# Side-chain preferences of a minibinder against lumazine synthase

A leucine on the last helix of the target, 6,7-dimethyl-8-ribityllumazine synthase from Actinomycetes, stands out among neighbouring alanines at the site examined here. The starting design, a helical minibinder of 84 residues, covered it with aromatic and aliphatic side chains. All structures and binding outcomes below were computed, and none was measured.

Target sequence: MSGSGRPELVVPDARGLRLGVVVSTWHQEICTQLVDRALAVAEASGAAVTLARVTGAVELPVVAQELARTHDAVVALGVVIRGGTPHFDYVCRSVTDGLTRVALDEATPVAQGVLTTEDEEQARDRDGHEGAAEDKGGEAVAAALGAAIALRELRTIR

Starting binder: SNELVDYIVEKAEKKGYKNIGEFIAIILTSENASLLSDIDEKKIKEQKELYEKILERFKGNEESKESFEKRMEEFFEEVEKRRR

Backbone model:
Amino acid sequence: MSGSGRPELVVPDARGLRLGVVVSTWHQEICTQLVDRALAVAEASGAAVTLARVTGAVELPVVAQELARTHDAVVALGVVIRGGTPHFDYVCRSVTDGLTRVALDEATPVAQGVLTTEDEEQARDRDGHEGAAEDKGGEAVAAALGAAIALRELRTIR
Amino acid sequence: SNELVDYIVEKAEKKGYKNIGEFIAIILTSENASLLSDIDEKKIKEQKELYEKILERFKGNEESKESFEKRMEEFFEEVEKRRR
């Protein structure tokens, strides 16, 4: 019996909302798992999904911005492993800062499901497969959709 | 950094929301959902410092200050809860 299983994800009711998902390609098996979890949570929420793919994590913000213009929320998915890139800190900062600017520029929630880890084993432990410690792809969708609902209410009350 | 804080607040002000503190908090907590599963104490500390600087920019805007502070407190309480 596990005493440290991951918390159960609370899935918002997002019927009528459109979710954009953009995923990078590097570390394909883990990125596929992140997408699978994101799509499962989106389906459970009732949101309509558009999926886009980019090659590298540094390309996530530009595509996220295009999605943000036509969707109610965006999720960016990817994997950046320190041993796999000589510019790890730069890549992580570029992605984080870029996605924040997209969210502010488009007034659209952008949640990050980008795994930034020391090695592949740590990334796999966060990809939400059965037995993984964490489900970053699913959590990012739940957070993005919850934020979209809150923002819609804020706009309505204005 | 102060440049990032200026950017965040200025962009939010241009959007015309009555409560820019609520808007900024919604955007930032959705972006930082990864902190709920990240145990890197340095990243958590850096985010708290950023939020304190943003909170200072609401001097004289009590509604935004209260809304931002409330959402940030709730967010970091959830972070601590998951780390236990």

That leucine, target L151, lay against binder Y17, F23 and I26. Binder helix 1 met target R101, L104, D105 and A107, while helix 2 ran toward the polar target residues T100 and Q112. Each variant was made by mutating the running best binder.

## 1. K15Q

K15Q came out ahead of the starting design in the prediction and was carried forward. In helix 1, the lysine had touched target A107 and hydrogen-bonded to the backbone of D105. Glutamine kept only the A107 contact, while binder I27 gained packing against target P109. That packing may have outweighed the lost bond.

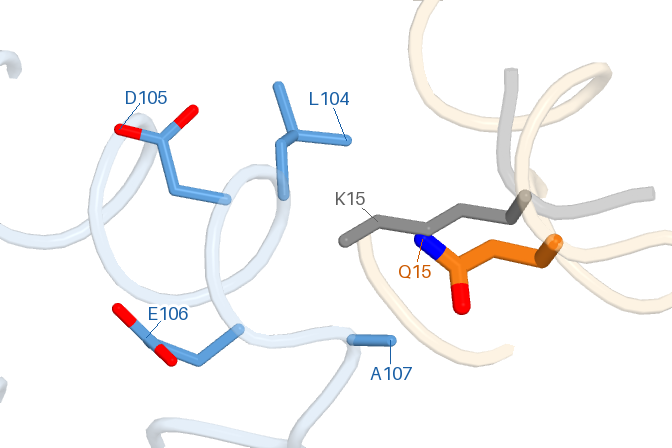
K15Q, with the old side chain in gray, the new one in orange and target L104, D105, E106 and A107 in blue. Dashes in these pictures mark polar contacts in a single prediction; the text follows the consensus of the predictions, so the two can differ.

## 2. I26Y, E31A, D38E

Together, I26Y, E31A and D38E fell behind the running best. In helix 2, tyrosine traded target A147 for L154, and alanine gave up side-chain hydrogen bonds to target T100 and Q112, bonding to Q112 through its backbone instead. The new loop glutamate only grazed target T116. Gains elsewhere, including a salt bridge from binder E46 to target R93, apparently did not compensate.

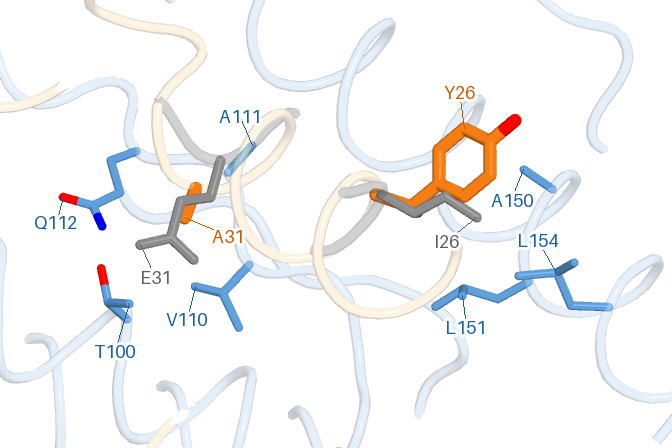
E31A and I26Y beside target T100, Q112, A150, L151 and L154.

## 3. L35E

The prediction put L35E about level with the running best, which stayed unchanged. This helix 2 leucine had made no lasting target contact, and glutamate reached target Q112 without evident benefit.

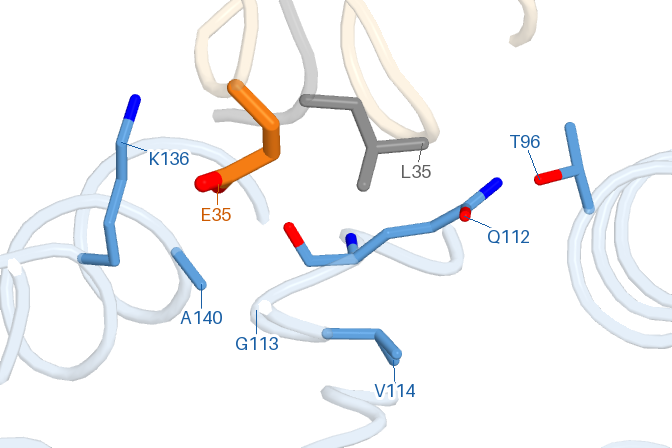
L35E near target T96, Q112 and K136.

## 4. K11E, E31Y, S67E

The variant carrying K11E, E31Y and S67E came out far behind, and it could not be placed reliably on the target. Binder K11 had formed a salt bridge with target D105, so reversing its charge plausibly introduced repulsion. Tyrosine may also have been too bulky where binder E31 had bonded to target T100 and Q112. Binder S67 had lain outside the interface. The individual effects were not separated.

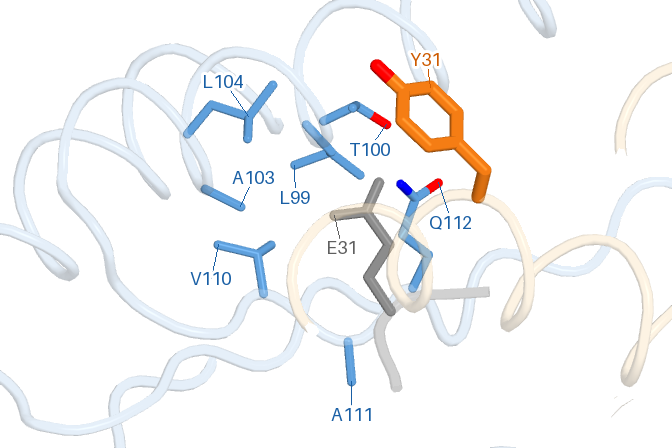
E31Y laid onto the earlier design's pose, near target T100, A103, V110 and Q112.

## 5. D38P

D38P made little predicted difference and was not kept. The loop aspartate had no stable partner on the target, and proline merely brushed target E134.

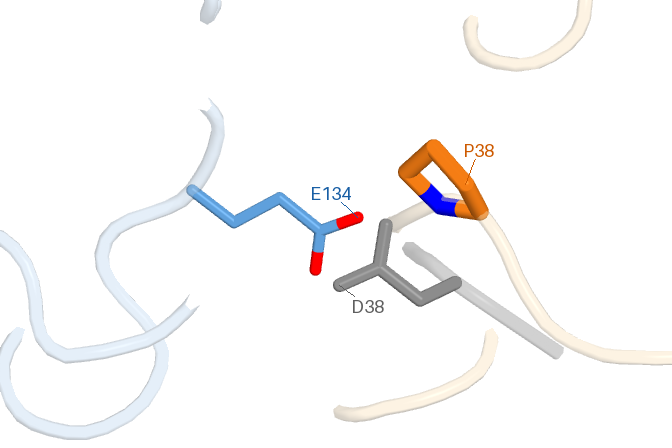
D38P near target E134, with the old binder laid onto the new pose.

## 6. I8W, I27V, S34E

Combining I8W, I27V and S34E left the design far behind, without a dependable binding pose. Binder I8 had rested on target L104, binder I27 on target A103, T108 and P109, and binder S34 had bonded to the backbone of target Q112. Crowding by tryptophan, looser packing by valine or loss of the serine hydroxyl could each have contributed.

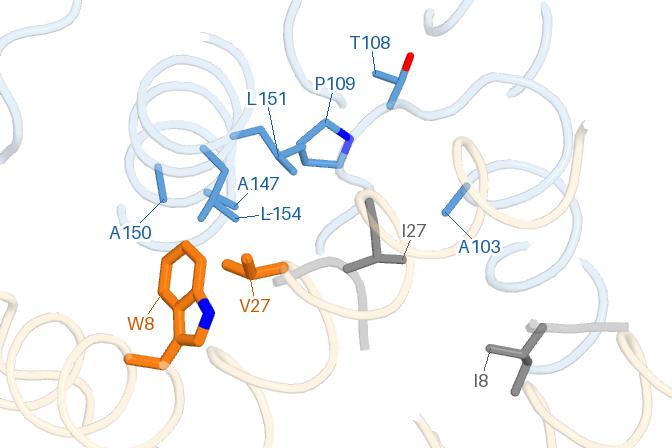
I27V and I8W, shown with target A103, T108, P109 and L151.

## 7. F23I

On its own, F23I came out far behind in the prediction. The phenylalanine in helix 2 had spanned target A107 and L151, and no trustworthy complex emerged without it. The shorter, branched isoleucine probably could not bridge the target's loop and helix as the flat ring had.

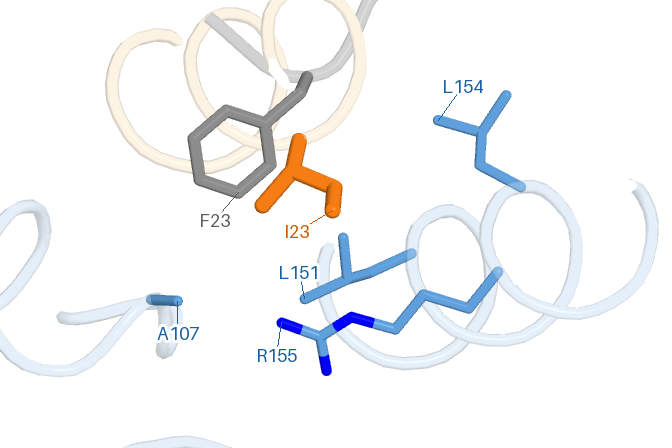
F23I with target A107, L151, L154 and R155.

## 8. Y7V, S30A

Y7V with S30A moved ahead and became the running best. Valine kept the tyrosine's contact with target R101 but lost L104 and the hydrogen bond to D105; nearby, binder K11 gained packing on target R101 and D105. Alanine, like serine, lightly touched target A111, A143 and A147, and it added P109. Removing a hydroxyl from these nonpolar surroundings may have helped, although neither mutation was tested alone.

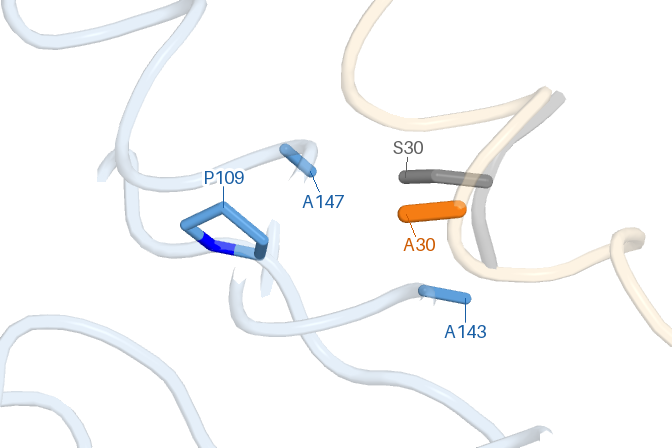
S30A facing target P109, A143 and A147.

## 9. I27F

The single mutation I27F finished far behind the running best. Isoleucine had sat against target A103, and with phenylalanine the binder's placement became uncertain. Both side chains are hydrophobic, so size or shape was the likelier difficulty.

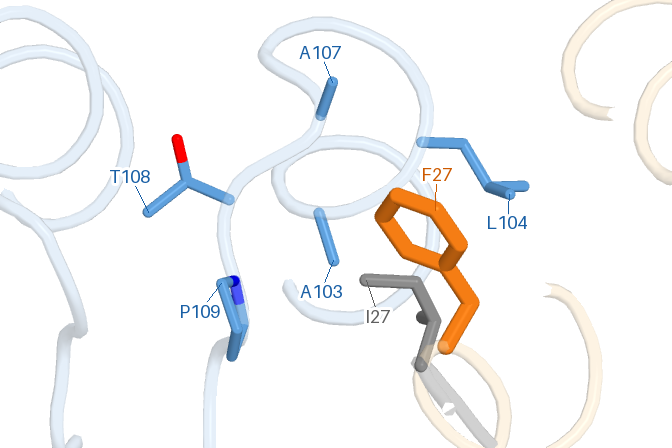
I27F beside target A103, L104, A107, T108 and P109.

## 10. Q15R, E22A, E31Q, E74T

The prediction placed Q15R, E22A, E31Q and E74T, taken together, behind the running best. Arginine bonded to the target backbone at E106 instead of L104 and D105. Alanine still touched target L154, glutamine added bonds involving the backbone of target T96 and Q112, and binder position 74 stayed out of contact. The pose shifted, however, and binder V7 and K11 both left target R101, which may have cost more than the new bonds supplied.

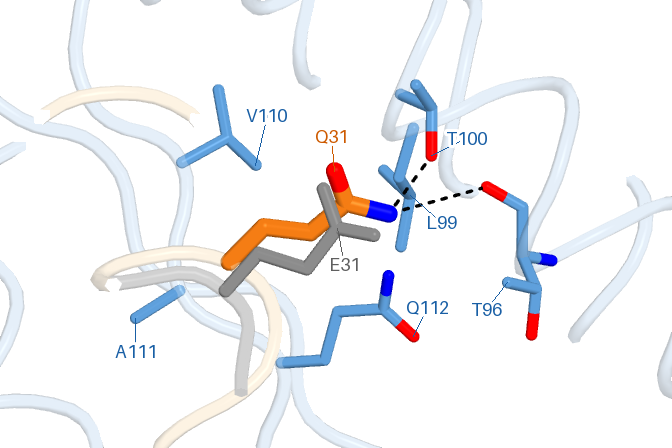
E31Q among target T96, T100, V110 and Q112.

## 11. I26F, S34Y

Paired, I26F and S34Y came out far behind and gave no convincing complex. Binder I26 had fitted against target A147, A150, L151 and L154, while binder S34 had lain against target K136. Aromatic rings at either position may have held helix 2 off the target.

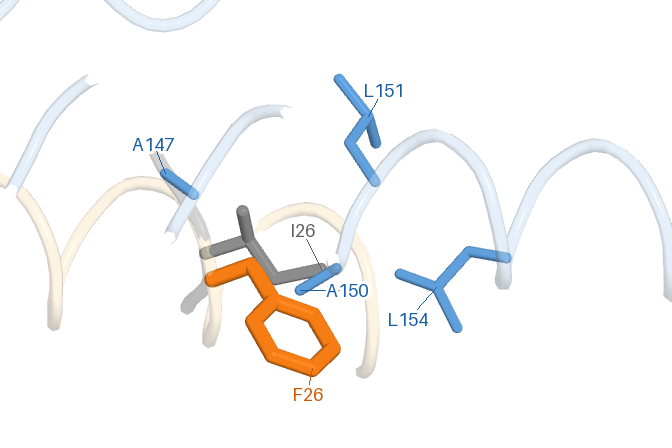
I26F against target A147, A150, L151 and L154.

## 12. I26L, L28R, D38T, R84K

With I26L, L28R, D38T and R84K, the design dropped far behind, and its pose was unresolved. Of the replaced residues, only binder I26 had been well packed, against the target helix around L151. Binder L28 had no regular contact, D38 lay near the like-charged target E134, and binder R84 skimmed target M1. Leucine's different branching may have spoiled the fit, but the other mutations, especially the long, charged R28, could also have been responsible.

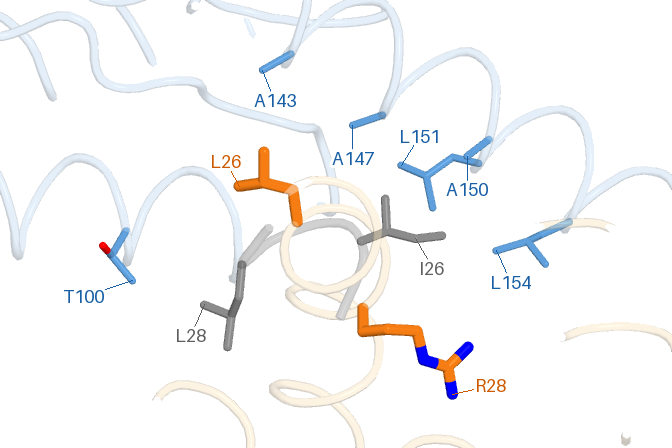
I26L and L28R with target T100, A147, A150, L151 and L154.

## 13. V7Y, E31N, N61D

V7Y, E31N and N61D came out ahead in the prediction, and all were retained. The restored tyrosine recovered target L104 and the hydrogen bond to D105, although binder Q15 lost its bonds to their backbone. Asparagine kept the glutamate's bond to target T100 and added bonds to Q112 and the V110 backbone. Its short amide can both donate and accept hydrogen bonds, which plausibly suited this strand. Binder position 61 remained off the interface, and no single mutation could be credited.

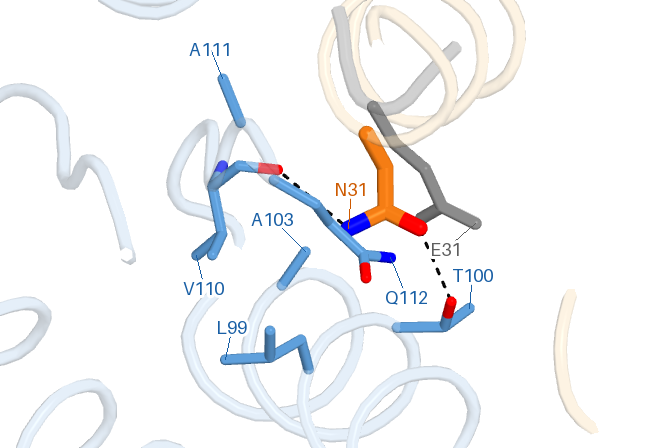
E31N with target T100, V110, A111 and Q112.

## 14. A30M, L36I, R83K

A30M, L36I and R83K together trailed the running best. Methionine packed against target P109, V110, A143 and A147, which alanine had only grazed, but neighbouring binder N31 lost hydrogen bonds to target T100, V110 and Q112. Binder positions 36 and 83 had no persistent contacts before or after. The added bulk may have gained packing at the expense of the polar network.

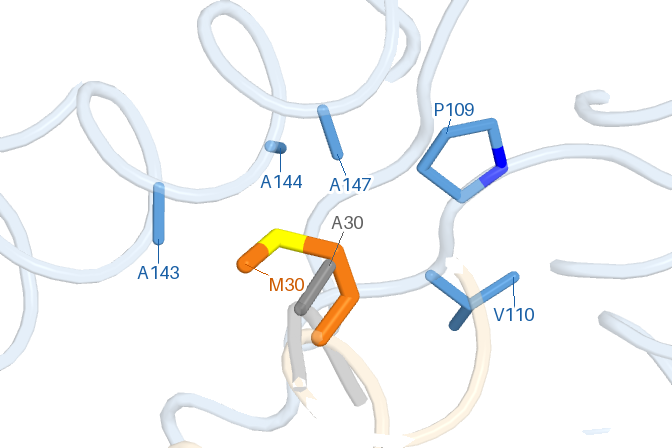
A30M among target P109, V110, A143, A144 and A147.

## 15. V9F, L36N, I39P, E52K

The combination of V9F, L36N, I39P and E52K pulled ahead and became the running best. None of the original residues had engaged the target consistently. In the loop after helix 2, asparagine now bonded to target K136 and proline rested on target T117 and Q122, while binder K43 gained a bond to target T116. Binder F9 and K52 remained without steady contacts. The loop mutations were therefore the likelier contributors, though they were not isolated.

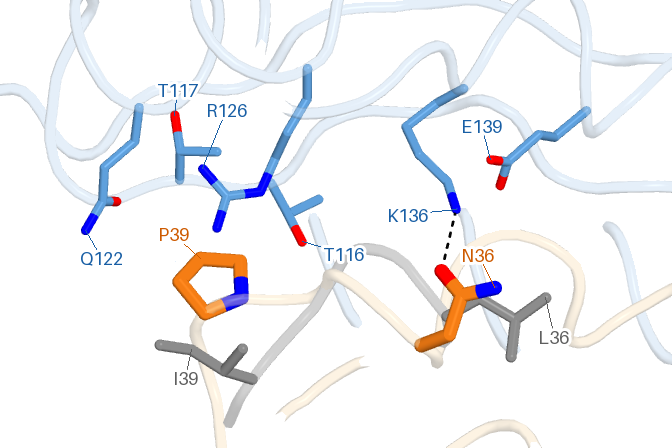
I39P and L36N near target T116, T117, Q122 and K136, with the old binder laid onto the new pose.

## 16. I27F, N36K, S37E

In the prediction, I27F, N36K and S37E ended far behind. Phenylalanine added target A107 to the isoleucine's contacts, but binder N31 and S34 lost bonds to the target backbone at V110 and Q112. Lysine and glutamate both forfeited hydrogen bonds to target K136, and the glutamate approached the like charge of target E134. The loss was consistent with the earlier result for I27F alone, perhaps compounded by the disrupted loop.

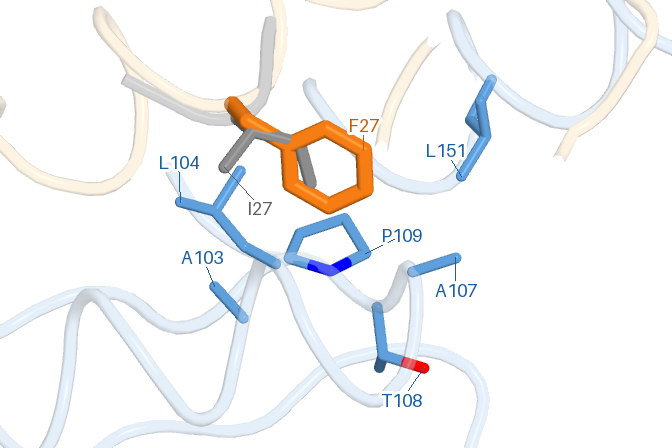
I27F with target A103, A107, T108, P109 and L151.

## The best design

Variant 15 was the best overall and came out far ahead of the start, with a confidently predicted interface. It carried V9F, K15Q, S30A, E31N, L36N, I39P, E52K and N61D.

Final binder: SNELVDYIFEKAEKQGYKNIGEFIAIILTANNASLNSDPDEKKIKEQKELYKKILERFKGDEESKESFEKRMEEFFEEVEKRRR

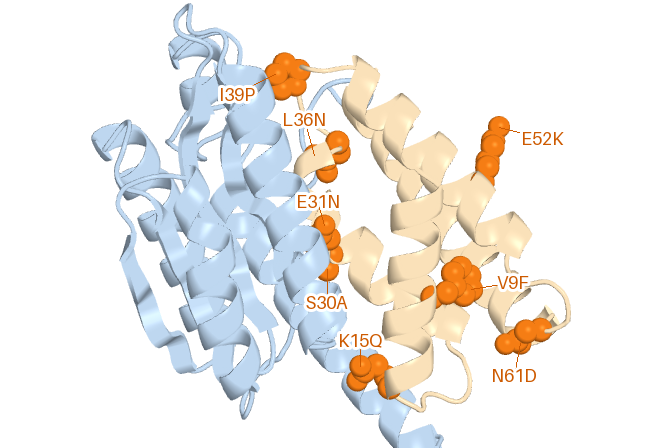
The final complex, with the target in pale blue, the binder in pale orange and side chains that differ from the start as orange spheres.

## What this target wants from a binder

The predictions favored a closely fitted hydrophobic face on binder helix 2: an aromatic F23 across target A107 and L151, I26 against target A147, A150 and L151, and I27 against target A103, T108 and P109. Every variant altering this face fell behind, although only F23I and I27F were tested singly.

Evidence from combined mutations favored a small alanine at binder position 30 and a short amide at 31, bonding to target T100, V110 and Q112. Beyond these, binder S34 bonded to the target Q112 backbone, binder N36 and S37 offered neutral polar groups to target K136, and binder P39 covered target T117 and Q122. On the other flank, binder Y7, I8 and a positive K11 engaged target L104 and D105, while binder Y17 met target L154 and R155.

The predictions argued against replacing the ring at binder position 23 or adding one at 27. Less directly, they disfavored reshaping 26, adding bulk at 30, 31 or 34, and placing acidic residues at 11 or 37, next to target D105 and E134.